# Fitting a minibinder to a starfish fatty acid-binding protein

The starting design is a 65-residue minibinder that lays its first strand alongside a strand of its target, a liver-like fatty acid-binding protein from Asteroidea. Its first helix rests against a largely hydrophobic patch, while its second reaches between the target's helices and sheet. All structures and binding effects here come from computer prediction, not laboratory measurement.

Target sequence: MAQFNGKYKLDPDNSQNLEEFMKALGVSEEMRKIGSSVVPEVTIETADGKHFKMTTVTTYTTVVVEFNLGEEQEITTADGRKTKNVYTLDGTTLKHVETPADGNGPTATYNRTLNAAGDIEMVMTTGSVVAKRLYKKL

Starting design: MSIKITFTLNDNDDVDDELARLLRRIIKKLKENIDDDDEEFKKDRKELSKIWKILYGGGYSLKLP

The two are predicted to dock like this:
Amino acid sequence: MAQFNGKYKLDPDNSQNLEEFMKALGVSEEMRKIGSSVVPEVTIETADGKHFKMTTVTTYTTVVVEFNLGEEQEITTADGRKTKNVYTLDGTTLKHVETPADGNGPTATYNRTLNAAGDIEMVMTTGSVVAKRLYKKL
Amino acid sequence: MSIKITFTLNDNDDVDDELARLLRRIIKKLKENIDDDDEEFKKDRKELSKIWKILYGGGYSLKLP
Repeated sequence: MAQFNGKYKLDPDNSQNLEEFMKALGVSEEMRKIGSSVVPEVTIETADGKHFKMTTVTTYTTVVVEFNLGEEQEITTADGRKTKNVYTLDGTTLKHVETPADGNGPTATYNRTLNAAGDIEMVMTTGSVVAKRLYKKL
Repeated sequence: MSIKITFTLNDNDDVDDELARLLRRIIKKLKENIDDDDEEFKKDRKELSKIWKILYGGGYSLKLP
């Protein structure tokens, strides 16, 4: 299912609760200013609707994530912690759940919903803190 | 591996904010095979993991391609 295929650009003027989300993650004030100003471009590609390639480009890095729907994978984070990750598709929502492998800490979610305009409405959670962002289809 | 993550530093010499400097320090240490237990390397990786979720989603491993 190729409904997400395309290129998207973050709309920096359409975020909700991002500052509180970053505070909940422990992001310093200086880094929060950077985090709120970065405008990623995301390309989503799938040929079979099961294997996805998501490429995110910023002025700092290009990050490529490839995943298969429904397959749980343990990932070691940048700071050396292990998390369990799974991507699933629920209608028009591509869901990503990230859980601490050792049970210490909150579950995080990164859910991407296509809206009627073809844009992606992203809802991010860490524990009980929720942020929303909009990625406009290019 | 069902989830594969790679990253490439966009070597933009014109960007010199706190995040750009942090990334350059981390990449240098990765290239030099600095011990994961090195105090400054651990500190830098912890700082990066906090903002990474905002930029790219998820807490991804930093492995050079």

Each step mutates the template, meaning the best binder design so far.

## Around the target's hairpin and helices

Q: Binder V15 sits in a loop against target Y60. Does V15→D improve the fit?

A: No, predicted binding is about the same, and the template stays. The aspartate loses the contact with target Y60 and only grazes T59, suggesting that the valine contributes little.

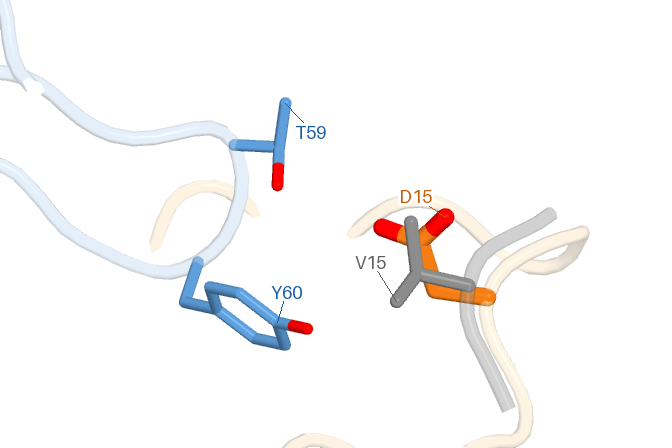
V15→D near target T59 and Y60, with the old side chain gray, the new one orange and target residues blue. These views use one predicted model apiece and draw its polar contacts as dashes; only those that persist from model to model count as bonds in the text.

Q: Binder Y56, in the second helix, touches target T56, T58 and V63 and hydrogen-bonds to T58 and T61. What consequence does Y56→F have?

A: Essentially none is predicted, so it is not kept. Phenylalanine preserves the packing but lacks the hydroxyl for those hydrogen bonds, which therefore seem dispensable.

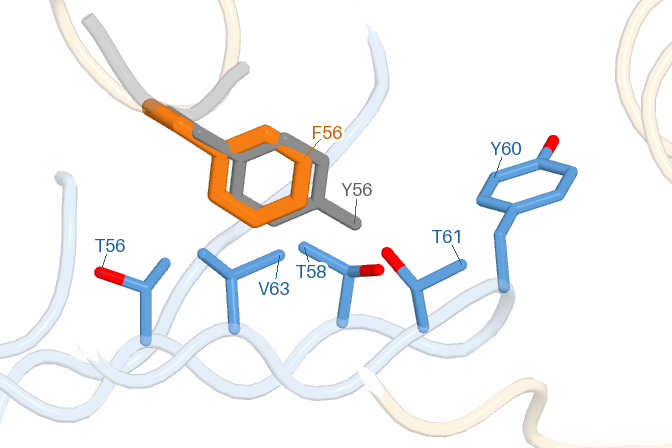
Y56→F among target T56, T58, T61 and V63.

Q: Binder L19, in the first helix, meets target M31, I34 and Y60. Binder K53, in the second, touches target L25 and Y110 and forms a salt bridge with E98. How should L19→Y + K53→F affect complex formation?

A: It is predicted to be largely unaffected, and neither mutation is kept. Y19 retains the leucine's partners, while F53 trades the salt bridge for contacts with target F21, A108 and T126. Added packing may offset the lost charge pair.

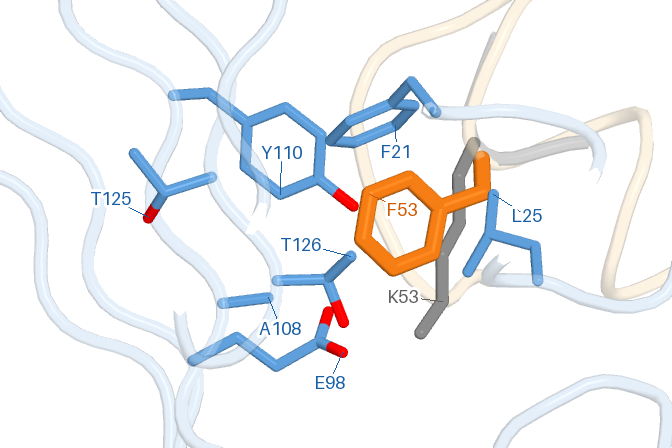
K53→F amid target F21, L25, E98, A108, Y110 and T126.

## The paired strands and the second helix

Q: Binder I5, in the first strand, lies against target V65 and I75. Is the I5→L variant worse at binding than the template?

A: No, it is modelled as equivalent, and the template stays. Leucine only brushes target V63, V64 and V65. The neighbouring backbone hydrogen bonds may be enough to hold the strand.

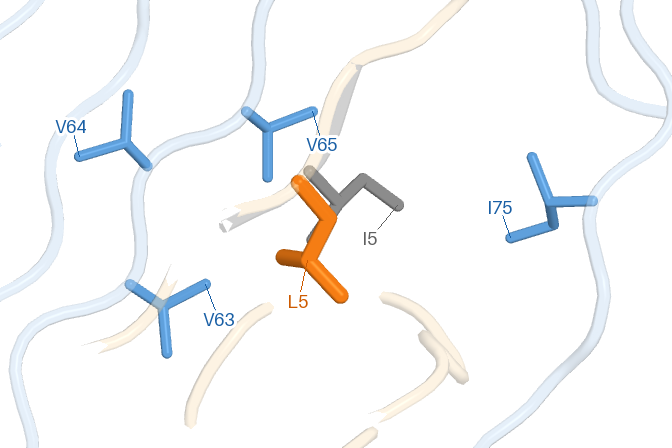
I5→L beside target V63, V64, V65 and I75.

Q: The backbone of binder T6 pairs with target V64, and binder Y56 sits among target T56, T58, T61 and V63. Any binding benefit from T6→M + Y56→R?

A: No predicted benefit or harm, so the pair is set aside. M6 keeps the backbone bond, which needs no particular side chain. R56 retains only target V63, and the contacts do not explain why that loss is tolerated.

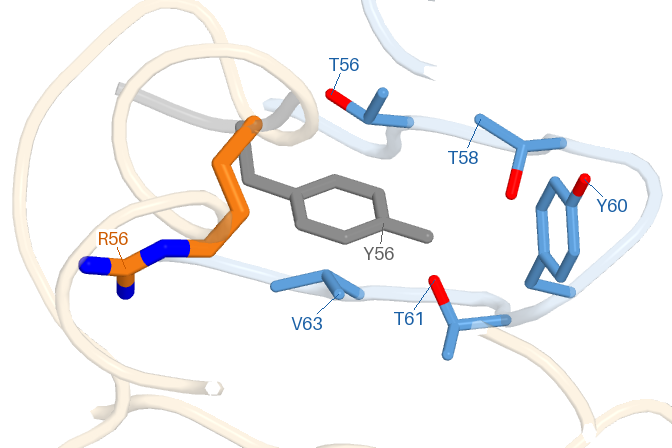
Y56→R near target T56, T58, T61 and V63.

Q: In the strand, the backbone of binder T8 pairs with target T62, while binder K53 meets target L25, E98 and Y110. Does T8→K + K53→R improve complementarity?

A: Yes, predicted binding improves, and both mutations enter the template. K8 keeps the backbone bond. R53 keeps the salt bridge to target E98 and adds a hydrogen bond to Y110, though it approaches the target's positive R81. Arginine's extra hydrogen-bonding capacity may help, but neither mutation can be credited alone.

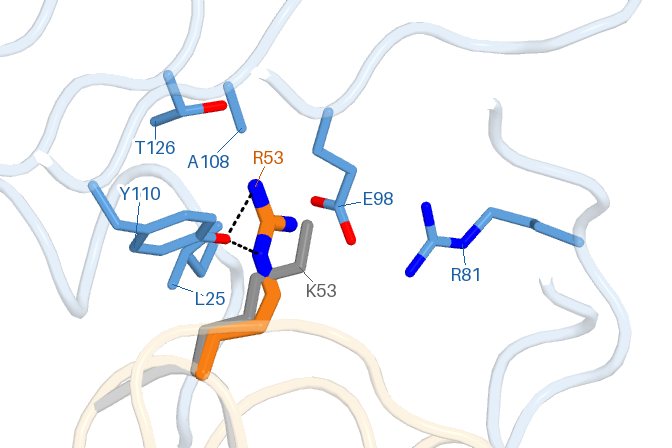
K53→R among target L25, R81, E98 and Y110.

## The binder's tail

Q: P65, the binder's last residue, makes no consistent contact with the target. What does P65→Q do to binding?

A: Binding is predicted to strengthen, and Q65 is carried forward. The flexible, polar glutamine only skims target T62 and V64, too little to explain the gain.

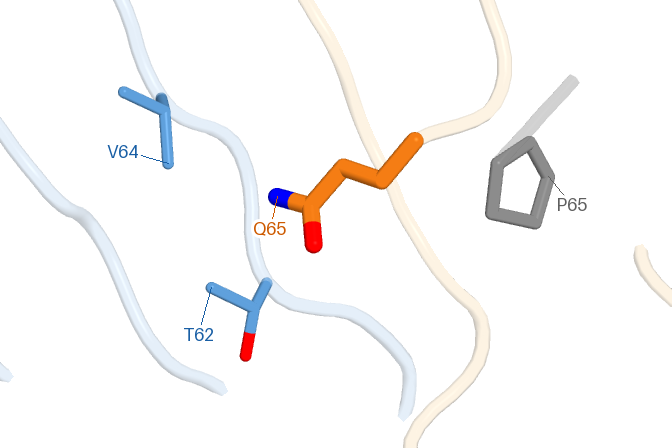
P65→Q near target T62 and V64.

Q: The binder's own Y60, a loop residue, touches target V65 and H96, hydrogen-bonds to Y87 and pairs its backbone with A78. What outcome would you predict for Y60→I?

A: Complex formation is predicted to be favoured, and I60 joins the template. It keeps the backbone bond, but its side chain now rests on target V63. Elsewhere, binder S49 and K50 gain hydrogen bonds to target R81 and G26 respectively, and binder W52 shifts from target V63 to A78. The smaller hydrophobic residue may let the second helix settle better.

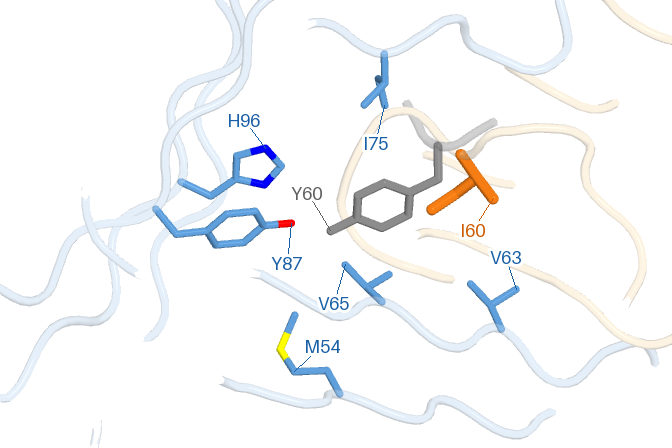
Binder Y60→I among target V63, V65, Y87 and H96.

## The faces of the binder's helices

Q: Binder M1 grazes target Q73, while binder R53 engages target L25, E98 and Y110. Is M1→Q + R53→K worse than the template?

A: No, computed binding is equivalent, and the template stands. Q1 remains peripheral, and K53 keeps only the contact with target L25. This casts doubt on arginine alone explaining the earlier gain.

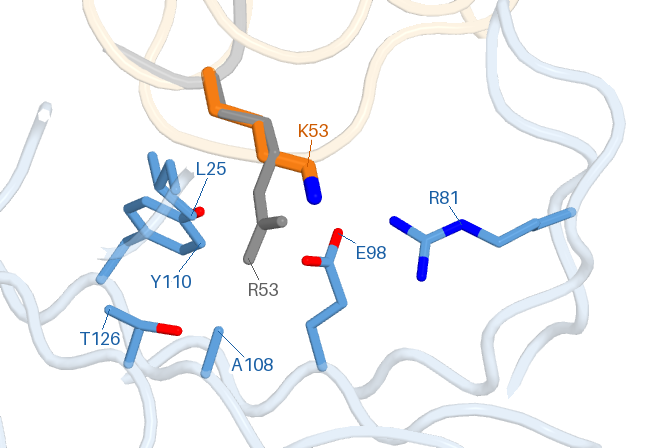
R53→K beside target L25, R81, E98 and Y110.

Q: Binder K46, in the second helix, just reaches target D79. Any benefit from K46→R?

A: Neither benefit nor harm is predicted, so lysine stays. Arginine makes fuller contact with target D79 but forms no salt bridge, which may be why it adds little.

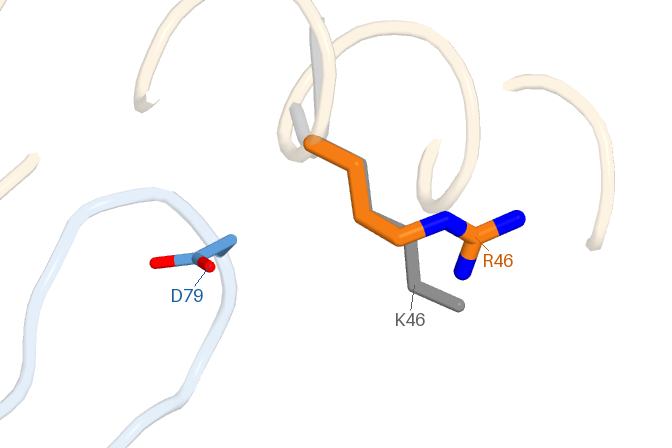
K46→R next to target D79.

Q: Binder L19 nestles among target M31, I34 and Y60. Does L19→K improve complementarity?

A: No, predicted binding worsens sharply, and leucine stays. Lysine touches target E30 and I34 but leaves M31 and Y60, and binder S2 and I3 lose hydrogen bonds to the target. A charge probably suits this hydrophobic patch poorly, even with a glutamate nearby.

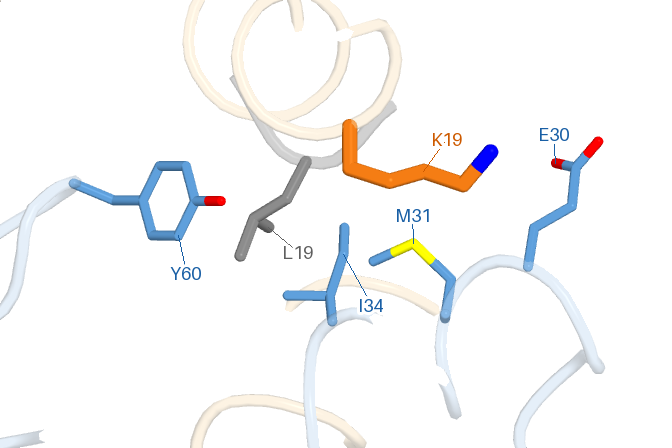
L19→K among target E30, M31, I34 and Y60.

Q: Binder I54, in the second helix, leans on target F21, M22 and L25. What consequence does I54→P have?

A: Modelled binding becomes weaker, so it is discarded. Proline touches the same residues, but binder S49 and K50 lose their hydrogen bonds to target R81 and G26 as other contacts rearrange. Lacking a backbone amide hydrogen, proline probably distorts the helix.

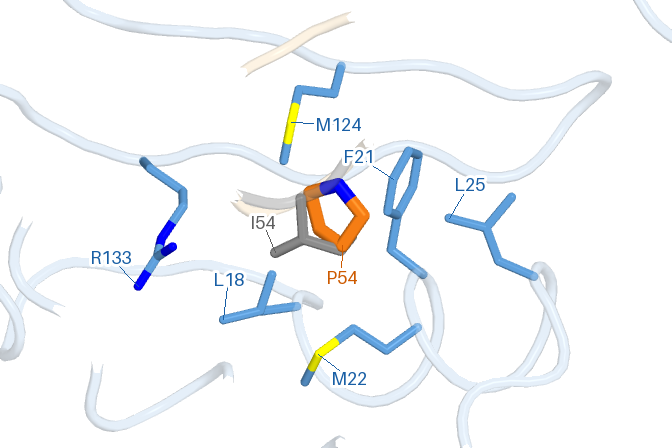
I54→P against target F21, M22 and L25.

Q: Binder L19 contacts target M31, I34 and Y60. Binder K50, in the second helix, lies along target G26 and V27, hydrogen-bonding to the G26 backbone. How should L19→K + K50→R affect complex formation?

A: It is predicted to be strongly disfavoured, and neither mutation is kept. R50 adds a hydrogen bond to the backbone of target L25, but K19 retains only target I34. Since L19→K causes a large predicted loss alone, it is the likely cause here.

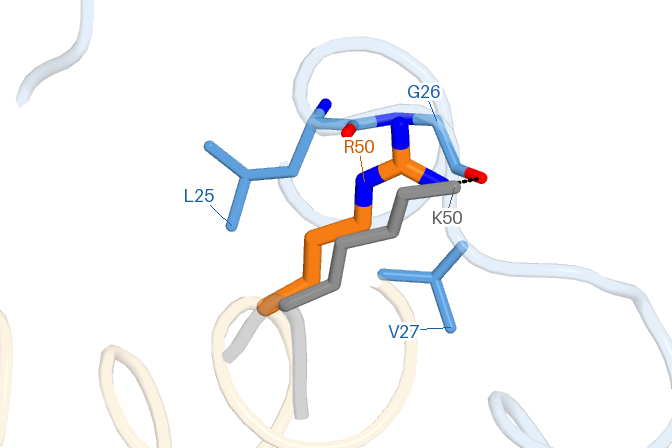
K50→R alongside target L25, G26 and V27.

Q: In the updated template, binder Y56 still touches target T56, T58 and V63 and hydrogen-bonds to T58 and T61. Is Y56→F worse in this setting?

A: No, it is again predicted to be equivalent, and tyrosine stays. The packing survives without the hydrogen bonds, reinforcing the inference that the hydroxyl is optional.

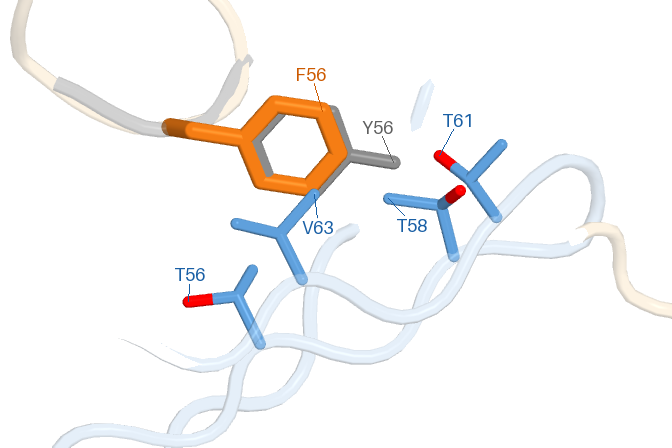
Y56→F with target T56, T58, T61 and V63.

Q: Binder L23, in the first helix, rests against target Y60 and T61. Any binding benefit from L23→I?

A: None is expected, nor any harm, and leucine stays. Isoleucine reaches the same partners, plausibly because its size and hydrophobicity are similar.

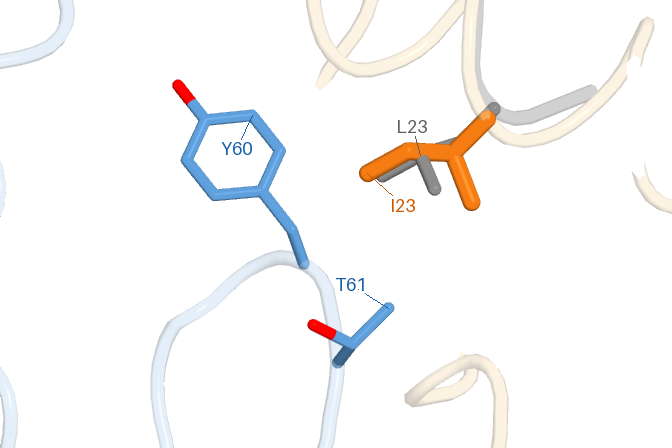
L23→I beside target Y60 and T61.

Q: Binder I54 meets target F21, M22 and L25, and binder Y56 meets target T56, T58, T61 and V63. Does I54→V + Y56→F improve the fit?

A: No, predicted binding hardly changes, and the template stays. The shorter V54 loses target L25, while F56 again gives up its hydrogen bonds. The remaining hydrophobic contact appears sufficient.

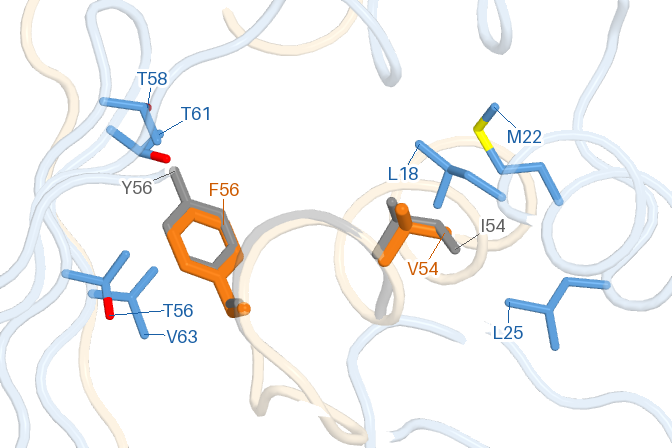
I54→V + Y56→F near target M22, L25, T56, T58, T61 and V63.

## The whole interface

The best design carries T8→K + K53→R + Y60→I + P65→Q. It is predicted to bind far better than the starting design, and its interface is modelled with confidence.

Final design: MSIKITFKLNDNDDVDDELARLLRRIIKKLKENIDDDDEEFKKDRKELSKIWRILYGGGISLKLQ

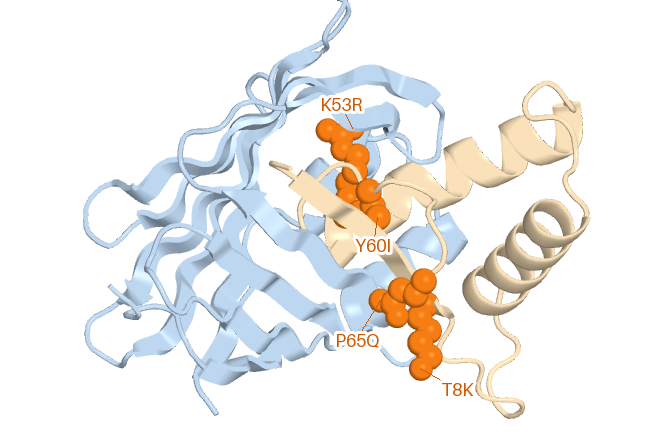
The final complex, with the target pale blue, the binder pale orange and side chains that differ from the start as orange spheres.

The predictions favour a binder whose strand pairs through positions 4, 6 and 8 with the backbone of target E66, V64 and T62, followed by an asparagine at 10 that hydrogen-bonds into the target's hairpin turn. On the first helix, they favour hydrophobic side chains at 19 and 23, covering target M31, I34, Y60 and T61. On the second, they favour a branched hydrophobic residue at 54 against target F21 and M22.

Binder positions 53 and 56 are more permissive, as neither the salt bridge to target E98 nor the tyrosine hydroxyl appears essential, although arginine at 53 together with lysine at 8 brings a predicted gain. In the binder's tail, isoleucine is preferred to tyrosine at 60, and glutamine to proline at 65. The changes the predictions warn against are lysine in the hydrophobic patch at 19 and proline in the helix at 54.